# Replacements in a minibinder facing a STAS domain

A methionine stood out on one helix of the target, a STAS domain-containing protein from Chloroflexota, offering a flexible, nonpolar side chain to an 84-residue minibinder. Every structure and outcome below came from prediction rather than measurement, so effects on binding are presumably reasonable guesses.

Target sequence: MTDKLKITKTDGEVPVLHVAGHLDGETENMLVTEATALFNDGKKNLILELSQVDMISSAGLRAIHVIYKMFTQHPDTEKWQSEHAGETFKSPFMKLAQPSSQVHYVLSMAGFLQNIYIYPSLQEAIESFKI

Starting binder: MKLREIIIEIFEEAKKEQEKYMGPSDKVTPDIFGIMALRYLMNNPGPPEEEEKKLDKLAKIHGKFKDKEMFTKDEVLEILDKIN

Here is the predicted structure of the unmutated complex.
Amino acid sequence: MTDKLKITKTDGEVPVLHVAGHLDGETENMLVTEATALFNDGKKNLILELSQVDMISSAGLRAIHVIYKMFTQHPDTEKWQSEHAGETFKSPFMKLAQPSSQVHYVLSMAGFLQNIYIYPSLQEAIESFKI
Amino acid sequence: MKLREIIIEIFEEAKKEQEKYMGPSDKVTPDIFGIMALRYLMNNPGPPEEEEKKLDKLAKIHGKFKDKEMFTKDEVLEILDKIN
């Protein structure tokens, strides 16, 4: 059922993908496809906005992991990691915004809080890309 | 570390995490196994090609159990043996 998930995009210096509905094994490829299109278009930064996500399974989390690796495996990332071996890395390129308490807990359980910035509001996530 | 040993570690972590909510069991749900697999990958970064191979195999294993309510360590190792 492809209408279990809806993805809309907000254009800007940092693209935002707004994810609504069920992110699971039947729908996760829709999210990966949208993120891949942005990456291939040359975007280096991405926010996934999660306030409307009703349910996320391990397959949906796998999609987020794939997108995280895609945007984070930039040559500058490898240089940083080699220069700071042993330090916990958090991606400066791909960030999450506005998960529900339930979704946030599942993200935490999967270990995403160690390596991915998660903001309680979209505005905070957007502002995090401004030095 | 070999994939067989990684799967055993993931399974044991899934048992520990599940125990917080369901009590002790020798079986785990596919969802908690998948979540702990992702936690393992996040905690154990490596060369991109090797990470992709691990993710692909873990996803195939997870897919074999998607319709089961729960499974044992022996059942997951049997699936590993079948896919390679």
């Amino acid at each position: 059922m492809t209408d279990k998930l809806k993805i809309t995009k907000t254009d800007g210096e940092v693209p935002v993908l707004h994810v609504a509905g069920h992110l699971d094994g039947e729908t996760e490829n829709m999210l990966v496809t949208e993120a891949t299109a942005l990456f291939n278009d040359g975007k280096k930064n991405l926010i996934l906005e999660l306030s409307q996500v009703d349910m996320i399974s391990s397959a949906g989390l796998r999609a987020i992991h794939v997108i995280y690796k895609m945007f984070t495996q930039h040559p500058d990332t490898e240089k940083w990691q080699s220069e700071h071996a042993g330090e916990t890395f958090k991606s400066p390129f791909m960030k999450l915004a506005q998960p529900s308490s339930q979704v946030h807990y599942v993200l935490s359980m999967a270990g995403f809080l160690q390596n991915i910035y998660i903001y309680p509001s979209l505005q905070e996530a957007i502002e995090s890309f401004k030095i | 570390m070999k994939l067989r040993e990684i799967i055993i570690e993931i399974f044991e972590e899934a048992k520990k995490e599940q125990e917080k909510y369901m009590g002790p069991s020798d079986k785990v749900t596919p969802d908690i196994f998948g979540i702990m697999a992702l936690r393992y990958l996040m905690n154990n970064p490596g060369p991109p090609e090797e990470e992709e191979k691990k993710l692909d195999k873990l996803a195939k294993i997870h897919g074999k159990f998607k319709d089961k309510e729960m499974f044992t360590k022996d059942e997951v190792l049997e699936i590993l043996d079948k896919i390679n």

That methionine, the target's M109, lay against the binder's E17, I35 and M36. The binder's second helix ran across the site, from target S58 to target F112 and N115, flanked by the first and third helices. Each mutant was compared with the template, the best design up to that point. Replaced residues are always the binder's.

## E17Y, R39Y and E51I

The first mutant changed E to Y at position 17, R to Y at 39 and E to I at 51. E17 had touched target M109, R39 had hydrogen-bonded to the backbone there, and E51 had formed a salt bridge with target K69. Predicted affinity fell sharply. No reliable complex emerged, though the loss of polar partners was a plausible cause.

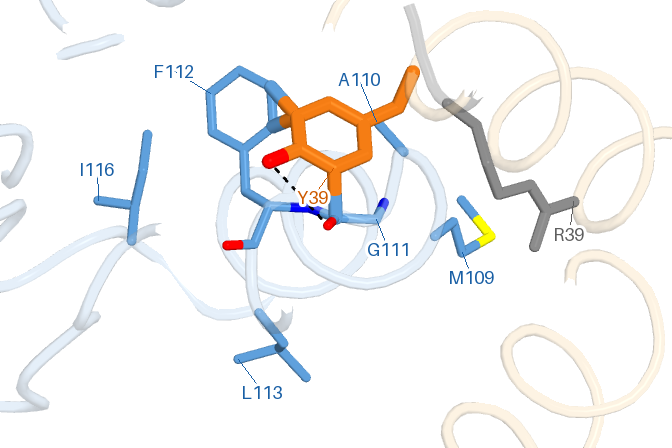
R to Y at position 39 near target M109, A110 and G111, with the old side chain gray, the new one orange and target residues blue. Dashes in these pictures mark polar contacts in a single prediction; the text follows the consensus of the predictions, so the two can differ.

## E17Y, L38E, L41A and M42Y

E to Y at position 17, beside target M109, accompanied L to E at 38, L to A at 41 and M to Y at 42. L38 had rested on target L61, R62 and H65, L41 had grazed that histidine, and M42 had reached target Y68, F112, N115 and I116. The mutant was predicted to bind far worse. Its placement was uncertain, but burying a carboxylate beside a leucine could have been costly.

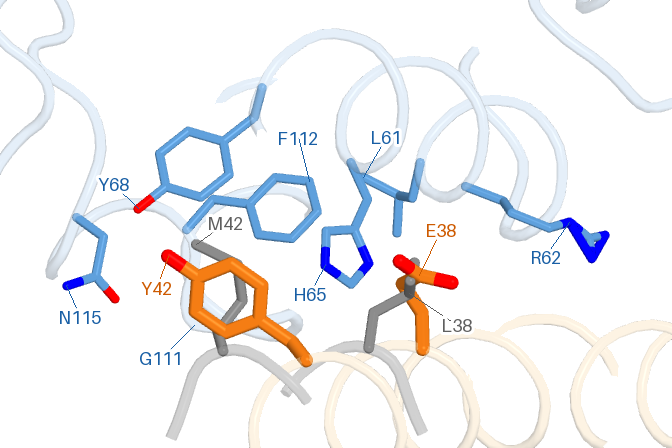
M to Y at position 42 and L to E at 38, with target L61, H65 and F112.

## V28I, L55I and K68S

This mutant combined V to I at position 28, L to I at 55 and K to S at 68. Only L55, on the third helix, had held a steady contact, with target R62. Predicted affinity rose, and this became the template. I55 lay against target H65 instead, while I35 left target L61 and N43 lost its hydrogen bond to target Q114. These shifts did not clearly explain the gain.

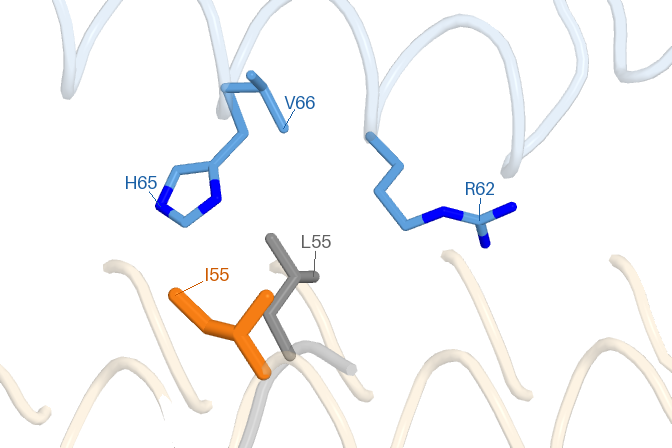
L to I at position 55, with target R62, H65 and V66.

## E17D, D31R, I35E and N43Q

The replacements were E to D at position 17, D to R at 31, I to E at 35 and N to Q at 43. D31 had hydrogen-bonded to target S58, E17 and I35 had touched target M109, and N43 had brushed target Q114 and N115. Binding was predicted to be much weaker, with no dependable pose. Arginine's side chain cannot accept hydrogen bonds as aspartate's does, and E35 probably brought charge to a nonpolar patch.

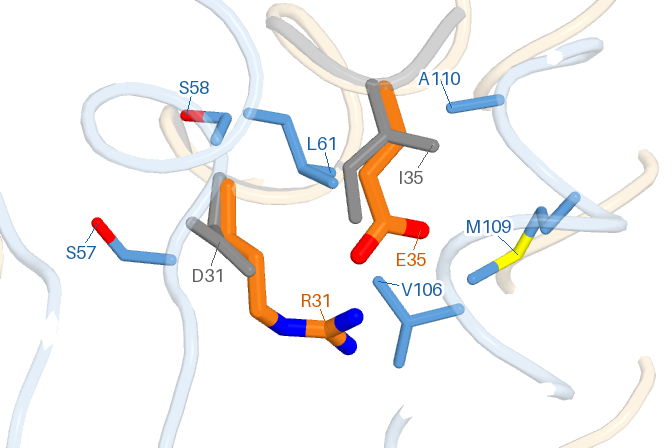
I to E at position 35 and D to R at 31, overlaid on the template's pose near target S58 and M109.

## D31K, I35V and M36L

D to K at position 31, the partner of target S58, came with I to V at 35 and M to L at 36, both against target M109. Predicted affinity dropped steeply, and the binder had no clear placement. Lysine removed a hydrogen-bond acceptor, and the smaller valine may have left a gap.

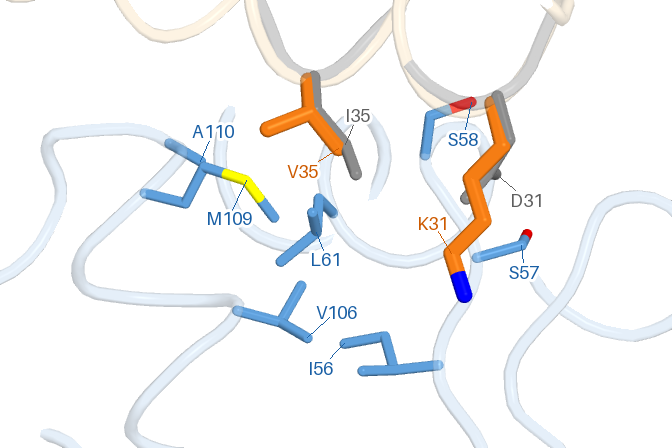
I to V at position 35 and D to K at 31, overlaid on the template's pose near target S58 and A110.

## R39W, L41H, M42I and E51V

Here R went to W at position 39, L to H at 41, M to I at 42 and E to V at 51. R39 had lain on target A110, L41 near target H65, M42 against target H65, F112, N115 and I116, and E51 opposite target K69. The mutant was predicted to bind much worse. Without a trustworthy structure, tryptophan's bulk and isoleucine's shorter reach remained only suspects.

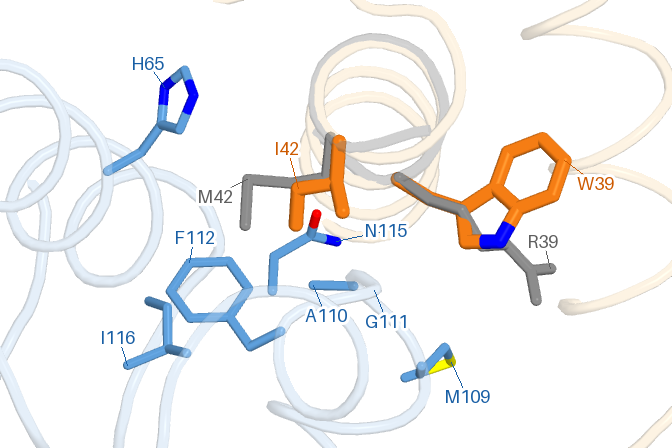
M to I at position 42 and R to W at 39, overlaid on the template's pose near target A110 and F112.

## E17D, L38F and M42K

E to D at position 17, beside target M109, joined L to F at 38 and M to K at 42. L38 and M42 had covered the target surface from L61 to F112. A large fall in predicted affinity followed, and the docking was unresolved. A rigid ring and a charged amine may have suited this largely nonpolar surface poorly.

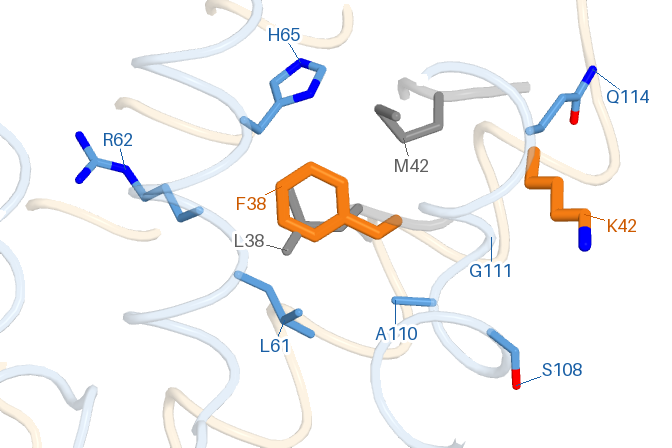
L to F at position 38 and M to K at 42, with target L61, R62 and H65.

## L38V, E51Q and I55V

L to V at position 38 and I to V at 55 shortened two neighbours of target H65, while E to Q at 51 neutralized the partner of target K69. Far weaker binding was predicted. No convincing complex formed, perhaps because the valines filled too little space.

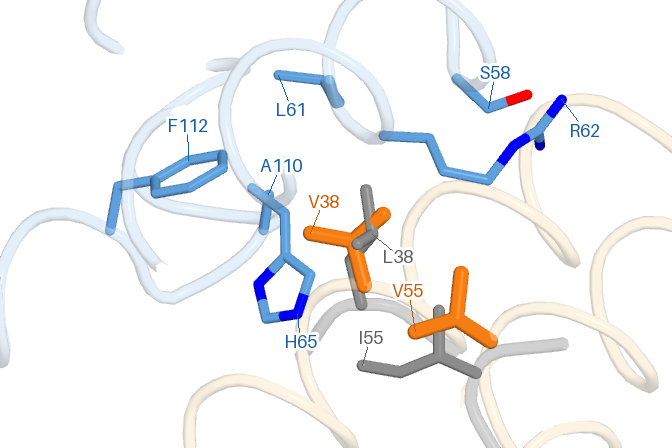
L to V at position 38 and I to V at 55, with target L61, R62 and H65.

## P24K, M36F, T72S and E78K

This mutant carried P to K at position 24, M to F at 36, T to S at 72 and E to K at 78. Of these residues, only M36 had steadily touched the target, at M109. It was predicted to bind better and became the template.

F36 kept that contact, and aromatic rings often pack well against methionine, although this replacement was never tested alone. E17 gained a hydrogen bond to target Y105, R39 exchanged its backbone bond to target A110 for a bond to target S108's backbone, L38 traded target R62 for F112, and I55 left target H65.

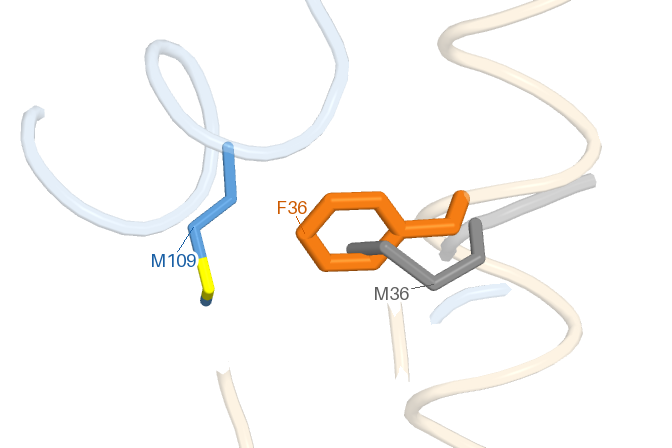
M to F at position 36, with target M109.

## N43Q, E51Y and K73R

N to Q at position 43 came with E to Y at 51 and K to R at 73. N43 had hydrogen-bonded to target N115, E51 had paired with target K69, and K73 had made no lasting contact. Predicted affinity fell. Q43 merely skimmed target Q114 and Y51 found no partner, so the lost polar links may have outweighed I35's renewed contact with target L61.

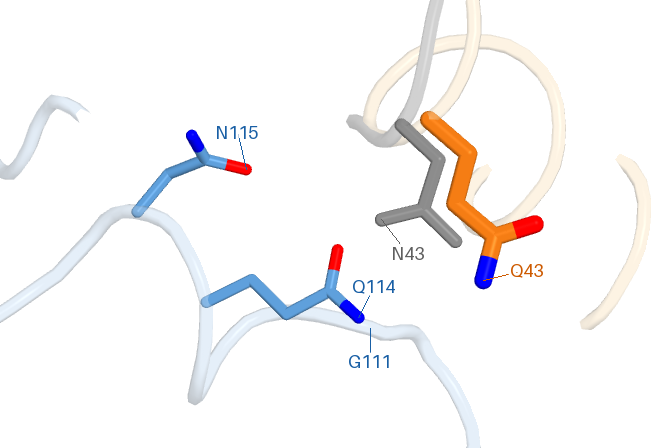
N to Q at position 43, with target G111, Q114 and N115.

## Y21L, F36Y, L38I and R39F

The replacements were Y to L at position 21, F to Y at 36, L to I at 38 and R to F at 39. Y21 had hydrogen-bonded to target Y105 and R39 to the target backbone, while F36 had touched target M109 and L38 target L61, H65 and F112. The mutant was predicted to bind far worse, in no well-defined orientation. Neither the L21 nor the F39 side chain could hydrogen-bond, which may have contributed.

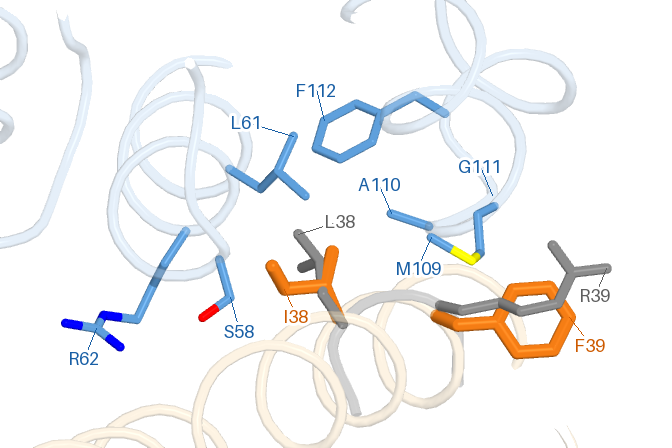
L to I at position 38 and R to F at 39, with target L61, M109 and F112.

## D31Y, R39L and P45G

D to Y at position 31 and R to L at 39 altered the hydrogen-bonding partners of target S58, S108 and M109. P to G at 45 altered a loop residue without steady contacts. Predicted affinity plunged, and the pose was unreliable. Losing both sets of hydrogen bonds was a plausible explanation.

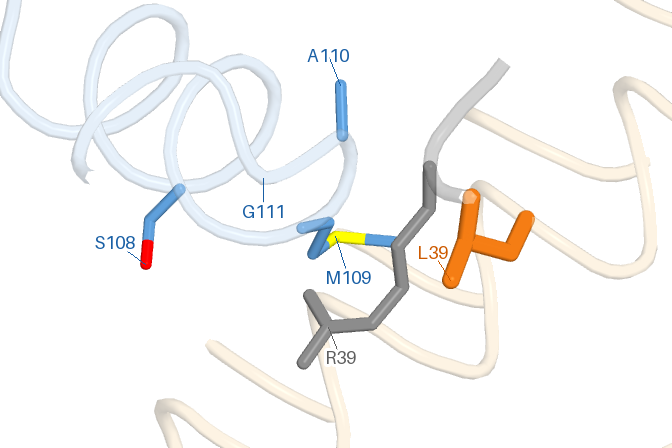
R to L at position 39, with target S108, M109, A110 and G111.

## P47L, E51Y and H62F

This mutant changed P to L at position 47, E to Y at 51 and H to F at 62. P47 had lacked a steady partner, E51 had bridged to target K69, and the binder's H62 had grazed target S58. Predicted affinity rose, making this the template.

None of the new side chains held a steady contact. However, E52 took over the salt bridge, perhaps explaining why Y51 was tolerated here. I35 regained target L61, L38 returned from target F112 to R62, and Y21 kept only its hydrogen bond to target Y105. Any benefit was probably indirect.

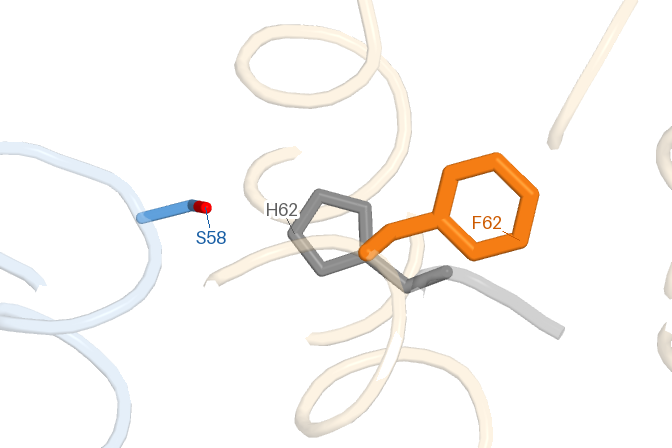
H to F at position 62, with target S58.

## D31L, P45S and K60Y

D to L at position 31 accompanied P to S at 45 and K to Y at 60. D31 had engaged target S57 and S58, P45 nothing consistently, and K60 had lain against the like-charged target R62. Binding was predicted to weaken greatly, and no pose could be trusted. Any relief of repulsion seemingly failed to offset the loss of D31's carboxylate.

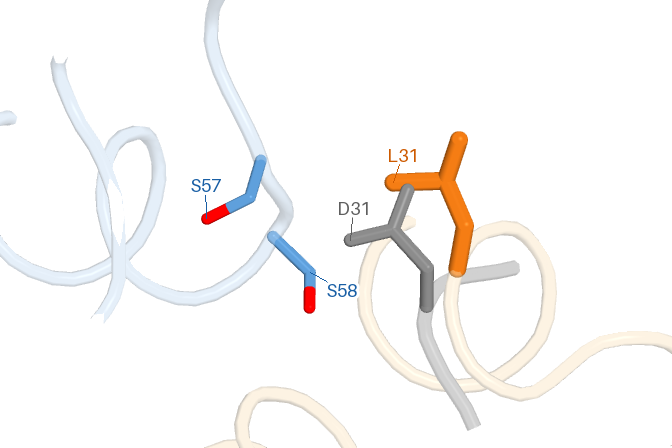
D to L at position 31, with target S57 and S58.

## D31Q, L41I, M42I and K64R

Here D went to Q at position 31, L to I at 41, M to I at 42 and K to R at 64. D31 had bonded to target S58, L41 had touched target H65, M42 had spanned target H65, F112, N115 and I116, and K64 had had no steady partner. The mutant was predicted to bind far worse.

Q31 bonded only to the serine's backbone, I41 hardly reached the histidine, and I42 lost target N115 and I116. Hydrogen bonds to target Y105, S108 and N115 also disappeared, though N43 bonded to target Q114. The branched isoleucines probably lacked the necessary reach.

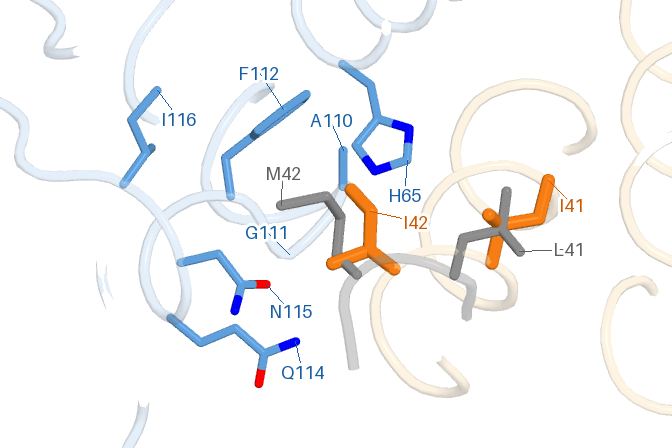
M to I at position 42 and L to I at 41, with target H65, F112, N115 and I116.

## E17F, R39Q and M42P

E to F at position 17, R to Q at 39 and M to P at 42 replaced residues hydrogen-bonded to target Y105, S108 and N115, respectively. Predicted affinity fell a long way, leaving no credible complex. Proline, which lacks a backbone NH, may have distorted the second helix.

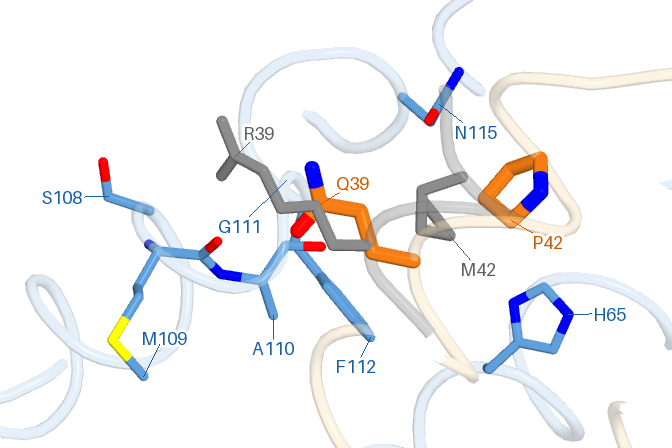
R to Q at position 39 and M to P at 42, with target S108, M109, F112 and N115.

## D31N, I35L, L38Q and R39Q

D to N at position 31 joined I to L at 35, L to Q at 38 and R to Q at 39. D31 and I35 had met target S58, I35 and L38 target L61, and R39 the backbone of target S108 and M109. The mutant was predicted to bind worse.

N31 retained the serine bonds, and Q38 added one to target H65. However, L35 lost target S58 and L61, and Q39 lost target S108. These similar side chains apparently preserved the pose but fitted less closely.

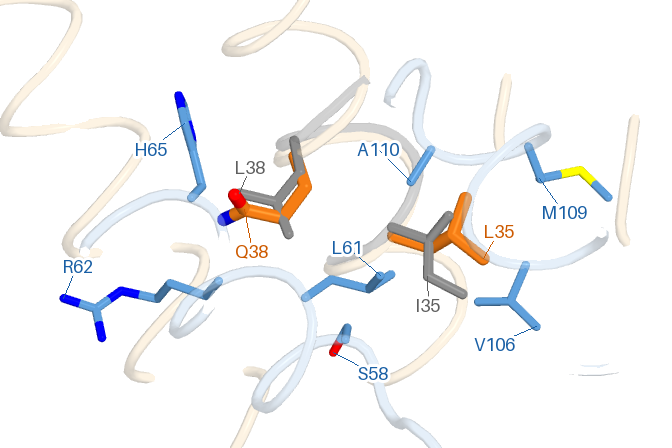
I to L at position 35 and L to Q at 38, with target S58, L61, H65 and M109.

## The resulting design

The best design was the mutant that introduced L47, Y51 and F62, also inheriting K24, I28, F36, I55, S68, S72 and K78. It was predicted to bind far better than the starting binder, with a confidently modelled interface.

Final binder: MKLREIIIEIFEEAKKEQEKYMGKSDKITPDIFGIFALRYLMNNPGLPEEYEKKIDKLAKIFGKFKDSEMFSKDEVLKILDKIN

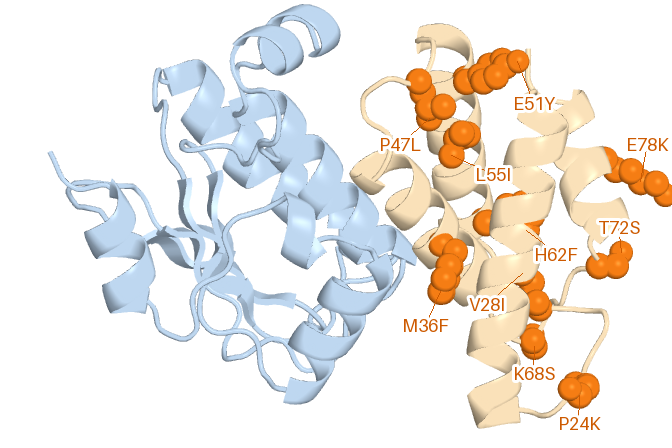
The final complex, with the target pale blue, the binder pale orange and side chains differing from the start as orange spheres.

## What the target favored

The predictions favored an interface carried by the binder's second helix: a short hydrogen-bond acceptor, D31, at target S58, nonpolar I35 and L38 over target L61, and F36 against target M109. Long side chains suited positions 39 and 42, with arginine reaching the backbone of target S108 and M109, and methionine spanning target H65 to I116. At the edges, E17 and Y21 bonded to target Y105, N43 to target N115, and acidic E52 and D56 paired with target K69 and R62.

The predictions disfavored basic or bulky residues at position 31, charge at 35, 38 or 42, shorter side chains at those nonpolar positions, and aromatic rings at 39. Because replacements always came in groups, these preferences remained inferences.